The surface covered by the starting binder is mostly helical, with a short strand and loops alongside. Acidic and basic side chains surround a greasy patch of isoleucine, valine and phenylalanine. It belongs to a phage transcriptional activator of the RinA family from Garciella nitratireducens, and the sequence used may be only one domain. The binder is an antibody Fv, its heavy chain called HC and its light chain LC. All structures and binding outcomes here were computed, not measured.

Target sequence: MNNMYKKTIRLLGDYNAMKAHIQKLKRDIENIDYIGVSASSTEDTVSKTNKFYSAVENEVVDREKFVENTTKEIKRLELEVKNIDEAYKILSDKEKKVIKLKYFETNNNEWFKIAWKVGYSEQHCRRIRNHAVKKMEKVIFGK

Starting binder: VH: QVQLVQSGAEVKKPGASVKVSCETSGYTLTNFIISWVRQAPGHGLEWMGWINFKSGTTNYAQKLQGRVTMTTDTSTSTAYMELRSLRSDDTAVYYCARNTLLTGTLKYWGQGTLVTVSS VL: DIQMTQSPSSVSASVGDRVTITCRASQGVKYFLAWFQHKPGKAPKLLIYAAILLQSGVPSRFSGSGSGTDFTLTISSLQPEDFATYYCQQNYQLPLTFGQGTRLEIK

Modelled complex:
């Protein structure tokens, strides 16, 4: 019970990082420039083993294994973000504003700044956050 | 934002050749693969081949081997597909598309070029 | 060559219906499969890549499933703009090959 509440806060704190990681993984499998390893050095999709050397991982990476594992991880992260987004939708307007300012925006996430922006005390903002996290916990981890 | 712009429609007689251009923009100086895909009236999509834009290395569909040539001009960021010894069943819309290297996915497409072969 | 067989060849359906299109590869292609939407006079539009990943900007009513040889495109609730021809394509090995297409028509 307390463990699920703490997990929910951890997920909210990781929300932006998960979204950024999804985009990084998508770039990795779309073979955009930053991977660095030329397909000409290892042959493309017709190579006997489909192996290539990934500059990002600095290892020999089997194309089939890399695409499969990366696709599964993208899907896993997308489902976690979706669960947070759906839990967010059930919140009241006050709860949405506090959660968004605290966890989803990239700046002004200190409690005194949030309090100033929404017009409540820091203590009241923390109570709103706590109530919202309990609601979100039930949606994300309930049953 | 990757963009592919193709040359305009062409009408040809049997036995002639056609050369379709595909100008790419909205990318950094990196290597990528351009596929050519066509669709004849009443038919599905057919992959014709691809070219590695930087190296010029090609792979053609066996059906078209000997009649098709794909080239690139890196100074103008343009890929070309030439189809020779045209027949009436070469009447189609011809597309260029950019492959992703790892997944081989045709993510970005040109607008298409209608080539009509008639006597 | 890897042959891709789509089923059905055409579907007649109404707005709001759930539609399922299948694609079978003649040999295993792992996750190397894409789904395209093609409307007359337009370029094909990528919907799904890596068998299951939704392309950016594609509505969430589209989903892909499967791996290996058997794949499914599902549209959970048809919209008027979804009437088009749909193609699967394997990109596991050369030559790249498309399914024959599934035409989705208004009932």
């Amino acid at each position: 019970m307390n463990n699920m509440y703490k997990k929910t806060i951890r997920l909210l704190g990781d929300y932006n990082a998960m979204k950024a990681h999804i985009q990084k993984l998508k770039r990795d499998i779309e073979n955009i420039d930053y991977i660095g390893v030329s397909a000409s050095s290892t042959e493309d999709t017709v190579s006997k083993t489909n192996k290539f050397y990934s500059a990002v991982e600095n290892e020999v990476v089997d194309r089939e294994k890399f695409v499969e594992n990366t696709t599964k991880e993208i899907k896993r992260l997308e489902l976690e973000v979706k669960n947070i987004d759906e839990a967010y939708k059930i919140l009241s307007d006050k709860e949405k504003k506090v959660i968004k300012l605290k966890y989803f925006e990239t700046n002004n996430n200190e409690w005194f700044k949030i309090a100033w922006k929404v017009g409540y005390s820091e203590q009241h903002c923390r109570r709103i956050r706590n109530h919202a996290v309990k609601k979100m916990e039930k949606v994300i981890f309930g049953k | 934002q990757v963009q592919l712009v193709q040359s305009g429609a062409e009408v040809k007689k049997p036995g002639a050749s056609v050369k379709v251009s595909c100008e790419t923009s909205g990318y950094t100086l990196t290597n990528f693969i351009i596929s050519w895909v066509r669709q004849a009236p009443g038919h599905g999509l057919e992959w014709m081949g691809w070219i590695n834009f930087k190296s010029g290395t090609t792979n053609y569909a066996q059906k078209l081997q000997g009649r098709v040539t794909m080239t690139t001009d890196t100074s103008t960021s343009t890929a070309y597909m030439e189809l020779r010894s045209l027949r009436s069943d070469d009447t189609a819309v011809y597309y260029c598309a950019r492959n992703t290297l790892l997944t081989g996915t045709l993510k970005y497409w040109g607008q298409g070029t209608l080539v009509t072969v008639s006597s | 060559d890897i042959q891709m067989t789509q089923s059905p060849s055409s579907v007649s359906a109404s707005v709001g219906d759930r539609v399922t299109i299948t694609c079978r590869a003649s040999q295993g292609v792992k996750y190397f499969l894409a789904w395209f939407q093609h409307k007359p006079g337009k370029a094909p539009k990528l919907l799904i890549y890596a068998a299951i990943l939704l392309q950016s900007g594609v509505p969430s009513r589209f989903s892909g499933s499967g791996s290996g040889t058997d794949f499914t495109l599902t549209i959970s609730s048809l919209q008027p703009e979804d009437f088009a021809t749909y193609y699967c394509q394997q990109n596991y090995q050369l030559p790249l090959t498309f399914g024959q297409g599934t035409r989705l028509e208004i009932k």

Residues are numbered sequentially along each chain. In the starting model, the third HC loop supplied the center of the interface. HC Leu102 packed on target Ile29, Asn31, Phe52 and Phe66, HC Thr103 sat on target Ile29 and Val67, and HC Lys107 formed a salt bridge with target Glu30. The LC covered the neighboring helix, around target Glu64, Val67 and Thr71. Each candidate below was built on the incumbent, the best design up to that point.

The first candidate combined HC threonine 103 to glutamine, LC phenylalanine 32 to isoleucine and LC leucine 53 to methionine. Together they were likely a large setback, by prediction, and the incumbent stayed. HC Thr103 had packed on target Ile29 and Val67, LC Phe32 (first LC loop) on target Arg63, Glu64 and Val67, and LC Leu53 (second LC loop) on target Thr71 and Ile74. The model found no arrangement it could trust for the new trio. Losing the aromatic ring at LC 32 may have hurt, but the three changes cannot be separated.

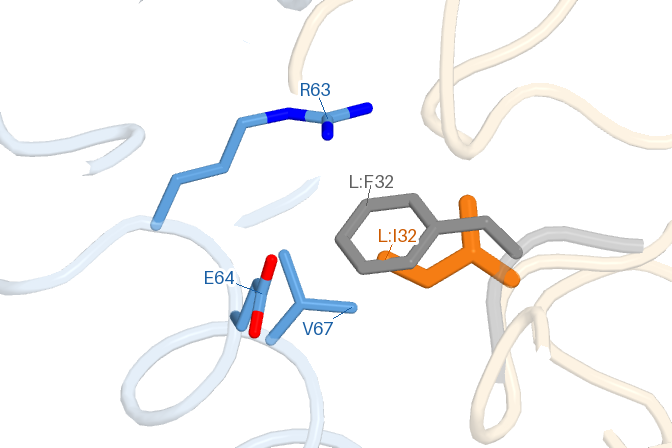
Close-up of LC phenylalanine 32 to isoleucine, laid onto the earlier pose, with the old side chain gray, the new one orange, and target Arg63, Glu64 and Val67 blue. Here and below, any dashes link polar atoms that lie close in one sampled model; some don't hold up in repeat predictions, and the text doesn't count them.

The second candidate carried HC threonine 30 to serine, HC asparagine 31 to aspartate and HC threonine 103 to phenylalanine. The set was predicted to weaken binding to the target greatly, so it was dropped. In the first HC loop, HC Thr30 had packed on target Asp33, while HC Asn31 had no steady contact. HC Thr103 again lost its modeled place against target Ile29 and Val67, with no reliable pose to replace it. Phenylalanine is much larger than threonine and was probably hard to fit there, though its share of the loss is unknown.

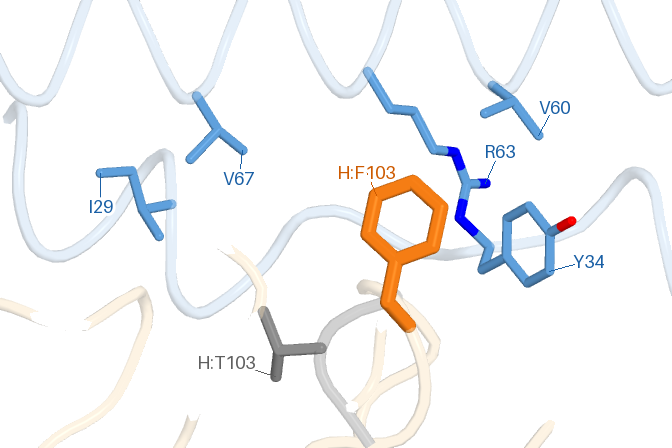
Close-up of HC threonine 103 to phenylalanine, with target Ile29, Tyr34, Val60, Arg63 and Val67.

Next came a single substitution in the third LC loop, LC asparagine 91 to aspartate. Predicted binding of the target after this change remained comparable, and the incumbent was kept. The backbone of LC residue 91 hydrogen-bonded to target Arg63 both before and after, which may be why changing the side chain mattered little. The pose shifted slightly: HC Leu102 gained packing on target Val67, and HC Thr30 lost target Asp33.

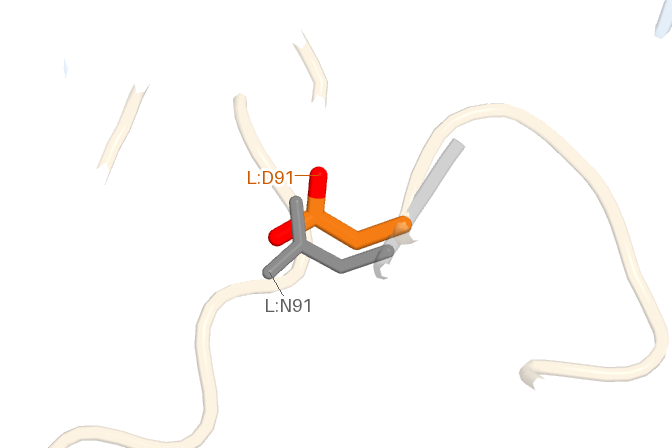
Close-up of LC asparagine 91 to aspartate, with no target residue close enough to be drawn.

The fourth candidate joined HC threonine 100 to asparagine, HC lysine 107 to tyrosine and LC lysine 30 to glutamate. Introducing all three was expected to lower binding to the target by a wide margin, and none was carried forward. HC Thr100 had packed on target Glu30, HC Lys107 had bridged that same acid, and LC Lys30 had rested on target Glu64. The likely trouble was charge: two positive side chains beside acidic residues were removed, one of them replaced by another acid. No dependable pose emerged to test that reading.

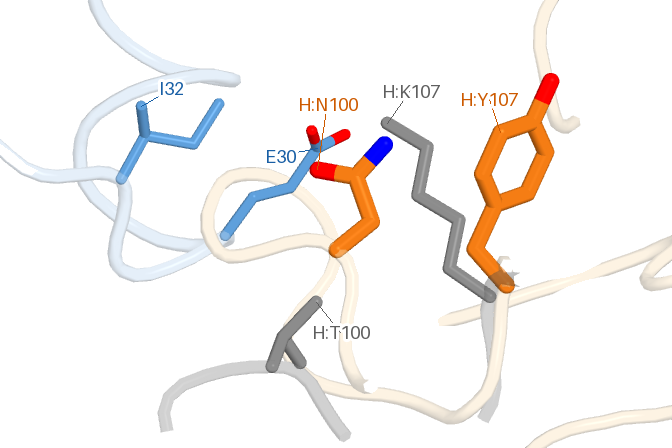
Close-up of HC threonine 100 to asparagine and HC lysine 107 to tyrosine, laid onto the earlier pose, with target Glu30 and Ile32.

The fifth candidate held HC tryptophan 50 to asparagine, HC glycine 104 to glutamine and LC leucine 53 to asparagine. This was likely a severe setback in computed binding, and the incumbent stood. HC Trp50, in the second HC loop, had no steady target contact, and HC Gly104 only grazed target Arg63. LC Leu53 did have a clear role, packing on target Thr71 and Ile74. A polar asparagine would probably suit that greasy contact less well, but the model gave no trustworthy pose and the changes came together.

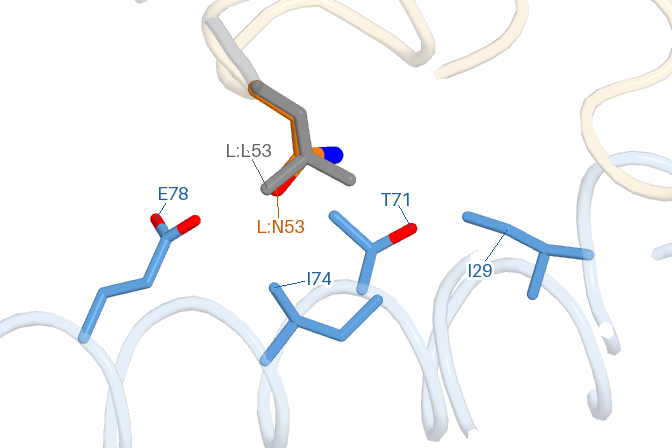
Close-up of LC leucine 53 to asparagine, laid onto the earlier pose, with target Ile29, Thr71, Ile74 and Glu78.

The sixth candidate tested one substitution alone, HC threonine 103 to methionine. It was predicted to weaken binding to the target drastically, and it was rejected. Threonine had packed on target Ile29 and Val67, and with methionine the model could no longer place the binder with confidence. Here the loss belongs to this position alone. Methionine is longer than threonine and lacks its hydroxyl, so the site probably has little room for a bigger side chain.

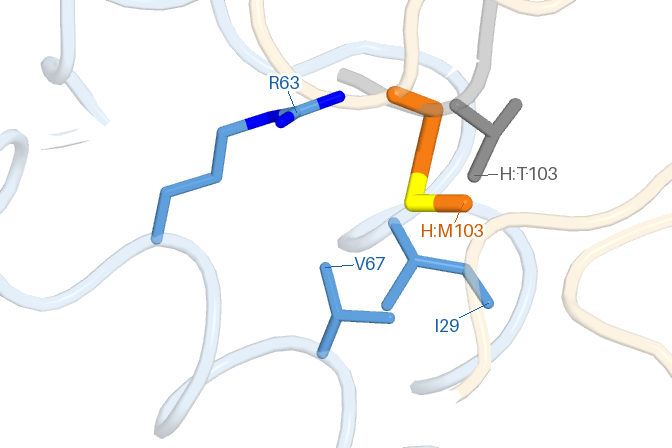
Close-up of HC threonine 103 to methionine, with target Ile29, Arg63 and Val67.

The seventh candidate brought HC threonine 103 to isoleucine, LC tyrosine 31 to aspartate and LC leucine 53 to aspartate. Predicted binding of the target deteriorated heavily with this trio, and the incumbent remained. LC Tyr31 had packed on target Glu68 and Lys72, and LC Leu53 on target Thr71 and Ile74. The two aspartates replaced an aromatic and a greasy side chain with small charged ones, a plausible cause of harm, as is the bulkier residue at HC 103. With no confident pose, their shares stay unknown.

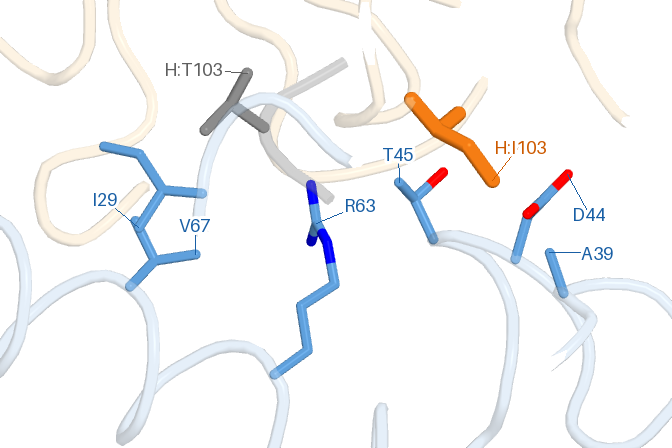
Close-up of HC threonine 103 to isoleucine, laid onto the earlier pose, with target Ile29, Ala39, Asp44, Thr45, Arg63 and Val67.

The eighth candidate changed only HC leucine 102 to isoleucine, at the center of the third HC loop. Introducing it was expected to raise binding to the target clearly, and it became the new incumbent. The side chain gave up target Phe52 but still packed on target Ile29, Asn31 and Phe66, and its backbone kept a hydrogen bond to target Arg63. Next door, the backbone of HC Thr103 gained hydrogen bonds with target Ile29 and Arg63. Isoleucine is as greasy as leucine but differently shaped, and that shape may have seated the loop better.

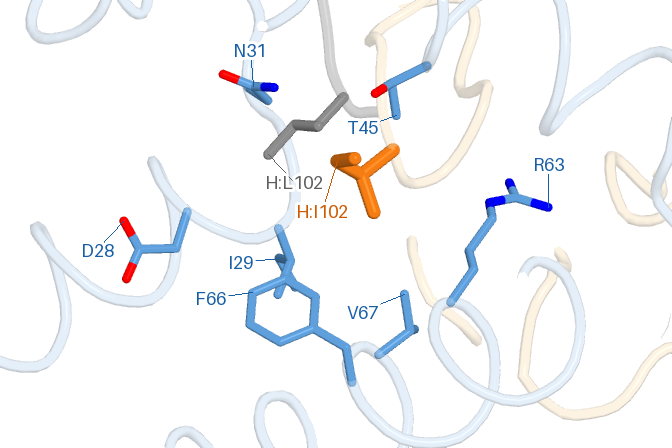
Close-up of HC leucine 102 to isoleucine, with target Asp28, Ile29, Asn31, Thr45, Arg63, Phe66 and Val67.

The ninth candidate added LC isoleucine 52 to leucine, LC asparagine 91 to leucine and LC tyrosine 92 to arginine. The combination was likely a clear improvement, by prediction, and all three were carried forward. LC residue 52 packed on target Thr71 and Lys75 before and after, and LC Leu91 made no steady contact. At LC 92, a hydrogen bond and packing on target Glu64 gave way to a salt bridge with it. LC Lys30 also bridged target Glu64, while some backbone bonds from the third HC loop were lost. Opposite charges probably helped, though nothing isolates the arginine.

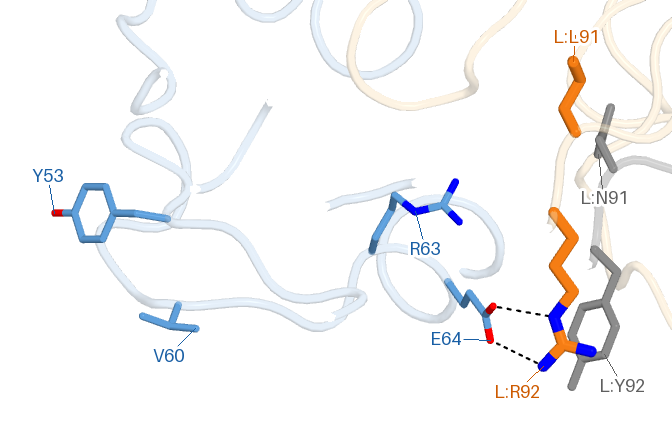
Close-up of LC tyrosine 92 to arginine and LC asparagine 91 to leucine, with target Tyr53, Val60, Arg63 and Glu64.

The tenth candidate was HC glycine 104 to tyrosine on its own. It was predicted to leave binding to the target essentially unchanged, so the incumbent kept its glycine. That glycine had no steady contact, whereas the tyrosine side chain packed on target Val46 and Arg63 and hydrogen-bonded to the backbone of target Val46. The contacts do not explain why these additions brought no predicted gain.

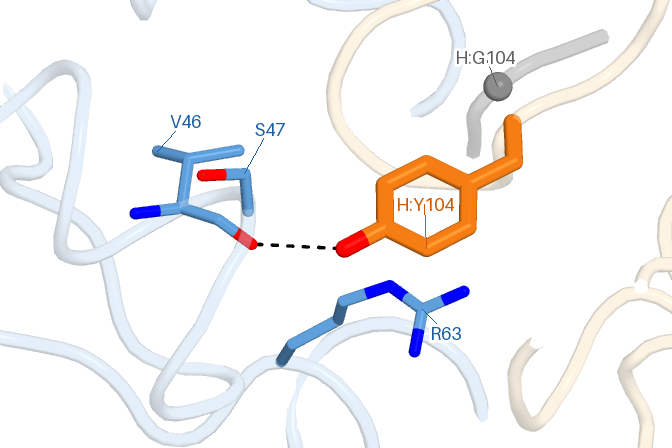
Close-up of HC glycine 104 to tyrosine, with target Val46, Ser47 and Arg63.

The eleventh candidate paired HC serine 55 to lysine and HC leucine 101 to glutamate with LC phenylalanine 32 to leucine. Computed binding of the target remained comparable, and none was adopted. HC Glu101 made hydrogen bonds to target Asn31 and Ser41 where leucine had held nothing steadily, and its backbone bonded with target Thr42. HC Lys55 only skimmed target Ser40. LC Leu32 kept target Arg63 and Val67 but lost Glu64, perhaps because it is smaller than phenylalanine. Gains and losses may have offset each other.

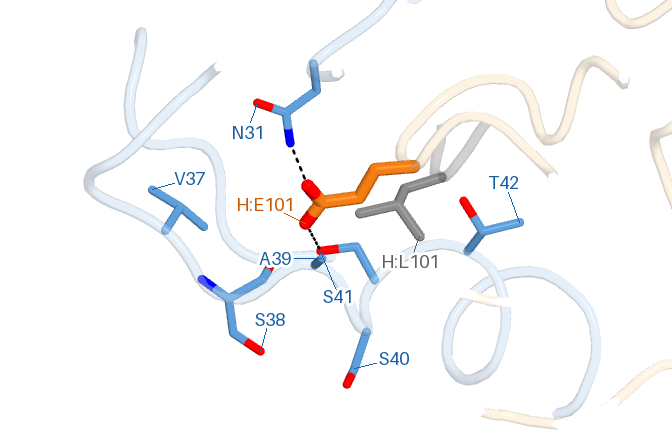
Close-up of HC leucine 101 to glutamate, with target Asn31, Val37, Ser38, Ala39, Ser40, Ser41 and Thr42.

The twelfth candidate contained HC threonine 103 to isoleucine, HC lysine 107 to tyrosine and LC leucine 91 to proline. Introducing them was expected to lower binding to the target severely, and they were discarded. This time a pose was available. HC Ile103 kept target Val67 but lost Ile29. HC Tyr107 packed on target Glu30 without the salt bridge, since tyrosine carries no positive charge to pair with that acid. LC Pro91 did make a backbone hydrogen bond to target Arg63, but LC Tyr49 lost its contacts with target Glu30. The charge loss is a likely contributor, not a proven one.

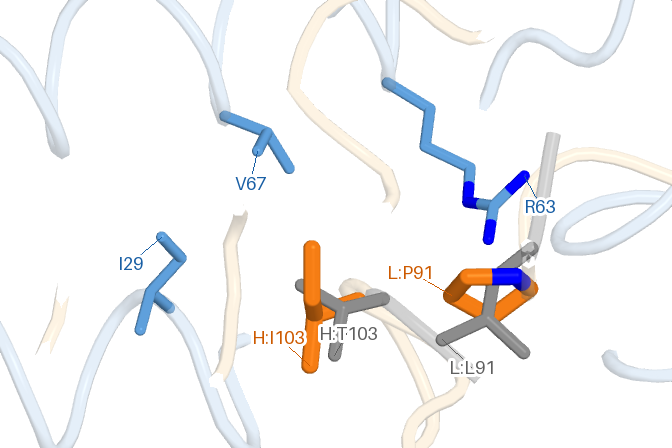
Close-up of HC threonine 103 to isoleucine and LC leucine 91 to proline, with target Ile29, Arg63 and Val67.

The thirteenth candidate comprised LC phenylalanine 32 to tyrosine, LC leucine 91 to asparagine and LC leucine 96 to phenylalanine. This was likely a major setback, in the model's estimate, and the incumbent held. LC Phe32 had packed on target Arg63, Glu64 and Val67, while LC Leu91 and Leu96 had no steady contact. Tyrosine's added hydroxyl may have sat poorly in the partly greasy site at LC 32. No firm pose was available, so the contacts cannot settle the cause.

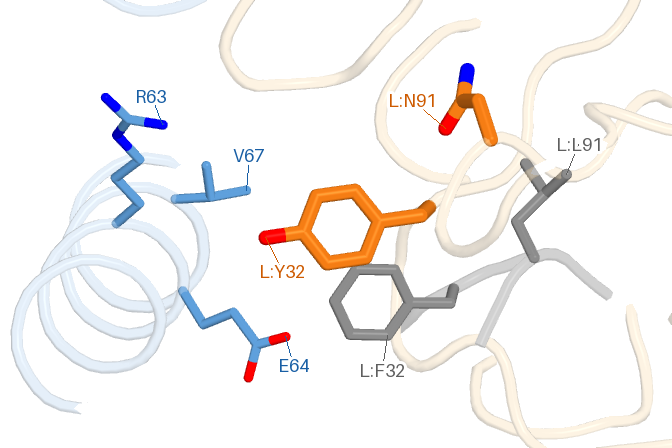
Close-up of LC phenylalanine 32 to tyrosine and LC leucine 91 to asparagine, with target Arg63, Glu64 and Val67.

The fourteenth candidate merged HC asparagine 52 to tyrosine, HC glycine 104 to arginine and LC arginine 92 to tyrosine. The trio was predicted to weaken binding to the target profoundly, and it went no further. HC Arg104 formed a salt bridge with target Glu64, but LC Tyr92 lost the one that arginine had made, and LC Lys30 lost its own. HC residue 52 had no steady contact either way. Moving the positive charge from LC to HC apparently did not compensate for what the LC gave up.

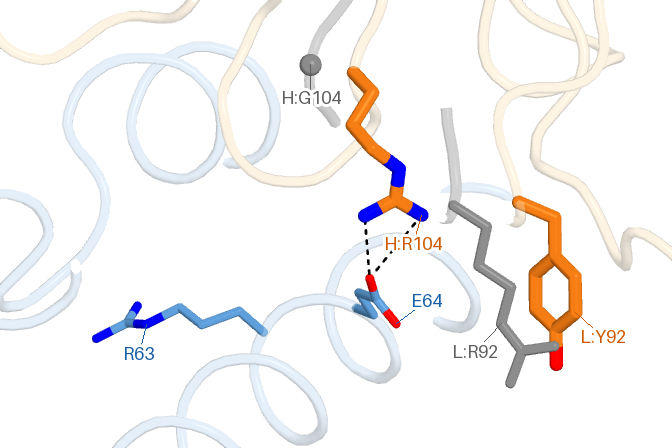
Close-up of LC arginine 92 to tyrosine and HC glycine 104 to arginine, with target Arg63 and Glu64.

The fifteenth candidate united HC glycine 104 to tyrosine, LC lysine 30 to glycine and LC phenylalanine 32 to leucine. Predicted binding of the target clearly improved, and all three entered the new incumbent. HC Tyr104 packed on target Val46 and Arg63, and its side chain hydrogen-bonded to the backbone of target Ser47. LC Gly30 gave up a salt bridge with target Glu64 but kept a backbone hydrogen bond to it, and LC Leu32 retained all its contacts. The shifted pose also brought HC Leu29 onto target Ile35, HC Ile33 onto Glu43 and HC Thr57 onto Asp44. This broader contact may explain the gain. The tyrosine alone had brought none, so the credit belongs to the set.

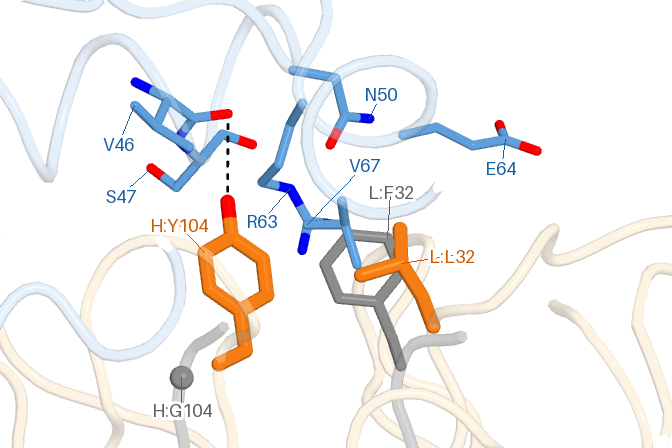
Close-up of LC phenylalanine 32 to leucine and HC glycine 104 to tyrosine, with target Val46, Ser47, Asn50, Arg63, Glu64 and Val67.

The sixteenth candidate assembled HC serine 55 to lysine, HC tyrosine 104 to tryptophan and LC alanine 50 to tryptophan. Introducing these was expected to lower binding to the target, and the incumbent was retained. HC Lys55 exchanged a hydrogen bond with target Asp44 for a salt bridge with Glu43. HC Trp104 kept only target Arg63, losing Val46 and the bond to Ser47. LC Trp50 reached target Ile29, Phe66, Val67 and Thr70, but the new HC contacts with target Ile35, Glu43 and Asp44 vanished. The added bulk may have pushed the chains out of position.

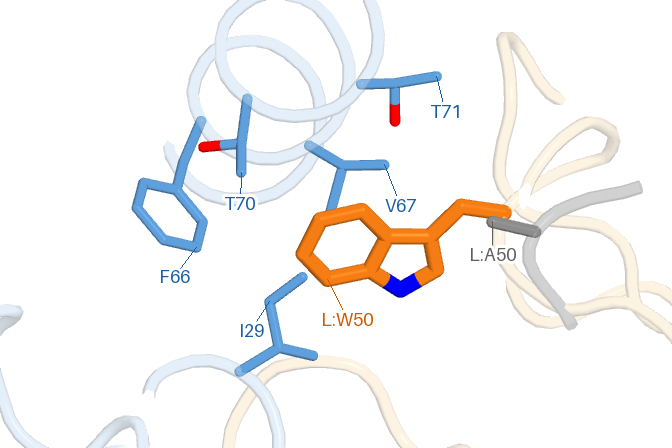
Close-up of LC alanine 50 to tryptophan, with target Ile29, Phe66, Val67, Thr70 and Thr71.

The seventeenth candidate was LC leucine 91 to proline alone. It was likely a setback, according to the prediction, and leucine stayed. Its backbone hydrogen bond to target Arg63 faded to a glancing touch. HC Leu29, Thr57 and Leu101 lost packing on target Ile35, Asp44 and Asn31, while LC Arg92 gained Val60. Proline's rigid ring may have suited this loop poorly.

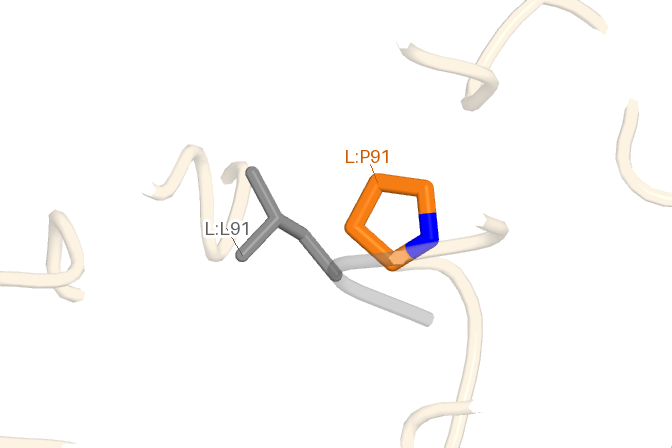
Close-up of LC leucine 91 to proline, with no target residue close enough to be drawn.

The best design overall was therefore the fifteenth candidate, predicted to bind far better than the start, with moderate confidence in its interface. It differs by HC Ile102 and Tyr104, and by LC Gly30, Leu32, Leu52, Leu91 and Arg92.

Final binder: VH: QVQLVQSGAEVKKPGASVKVSCETSGYTLTNFIISWVRQAPGHGLEWMGWINFKSGTTNYAQKLQGRVTMTTDTSTSTAYMELRSLRSDDTAVYYCARNTLITYTLKYWGQGTLVTVSS VL: DIQMTQSPSSVSASVGDRVTITCRASQGVGYLLAWFQHKPGKAPKLLIYAALLLQSGVPSRFSGSGSGTDFTLTISSLQPEDFATYYCQQLRQLPLTFGQGTRLEIK

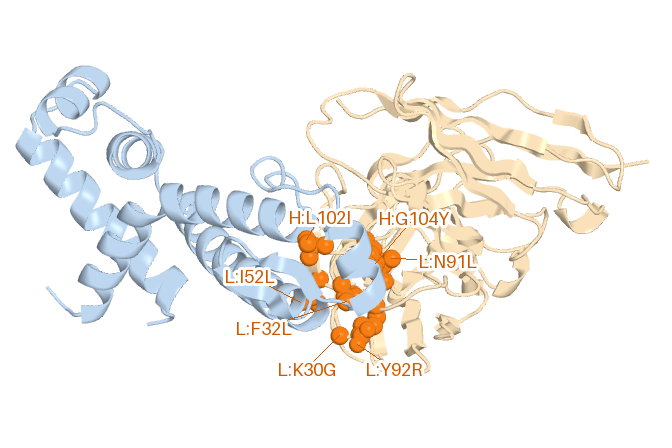
The whole final complex, with the target pale blue, the binder pale orange, and the side chains that differ from the start shown as orange spheres.

What this target wants, as far as the predictions show, is a compact third HC loop in the greasy patch, framed by well-matched charges. They favor isoleucine at HC 102, against target Asn31, Phe52 and Phe66. They favor a small threonine at HC 103, against target Ile29 and Val67: methionine failed there alone, and glutamine, phenylalanine and isoleucine failed in company. Lysine at HC 107 should stay opposite target Glu30, since both sets that replaced it with tyrosine fell far behind. Tyrosine at HC 104 appears useful in the right setting, though not by itself.

On the LC, the predictions favor a positive side chain at 92 facing target Glu64, with arginine the better supported choice, although it was only ever tested alongside other changes. LC 32 appears to accept phenylalanine or leucine. LC 53 is best left as leucine over target Thr71, Ile74 and Lys75, since every set that altered it did badly. Leucine is preferred to proline at LC 91. Glycine at LC 30 was acceptable within a winning set, whereas an acid there, facing target Glu64, is a poor bet. Above all, the predictions advise against bulk at HC 103 and against giving up positive charge beside target Glu30 and Glu64.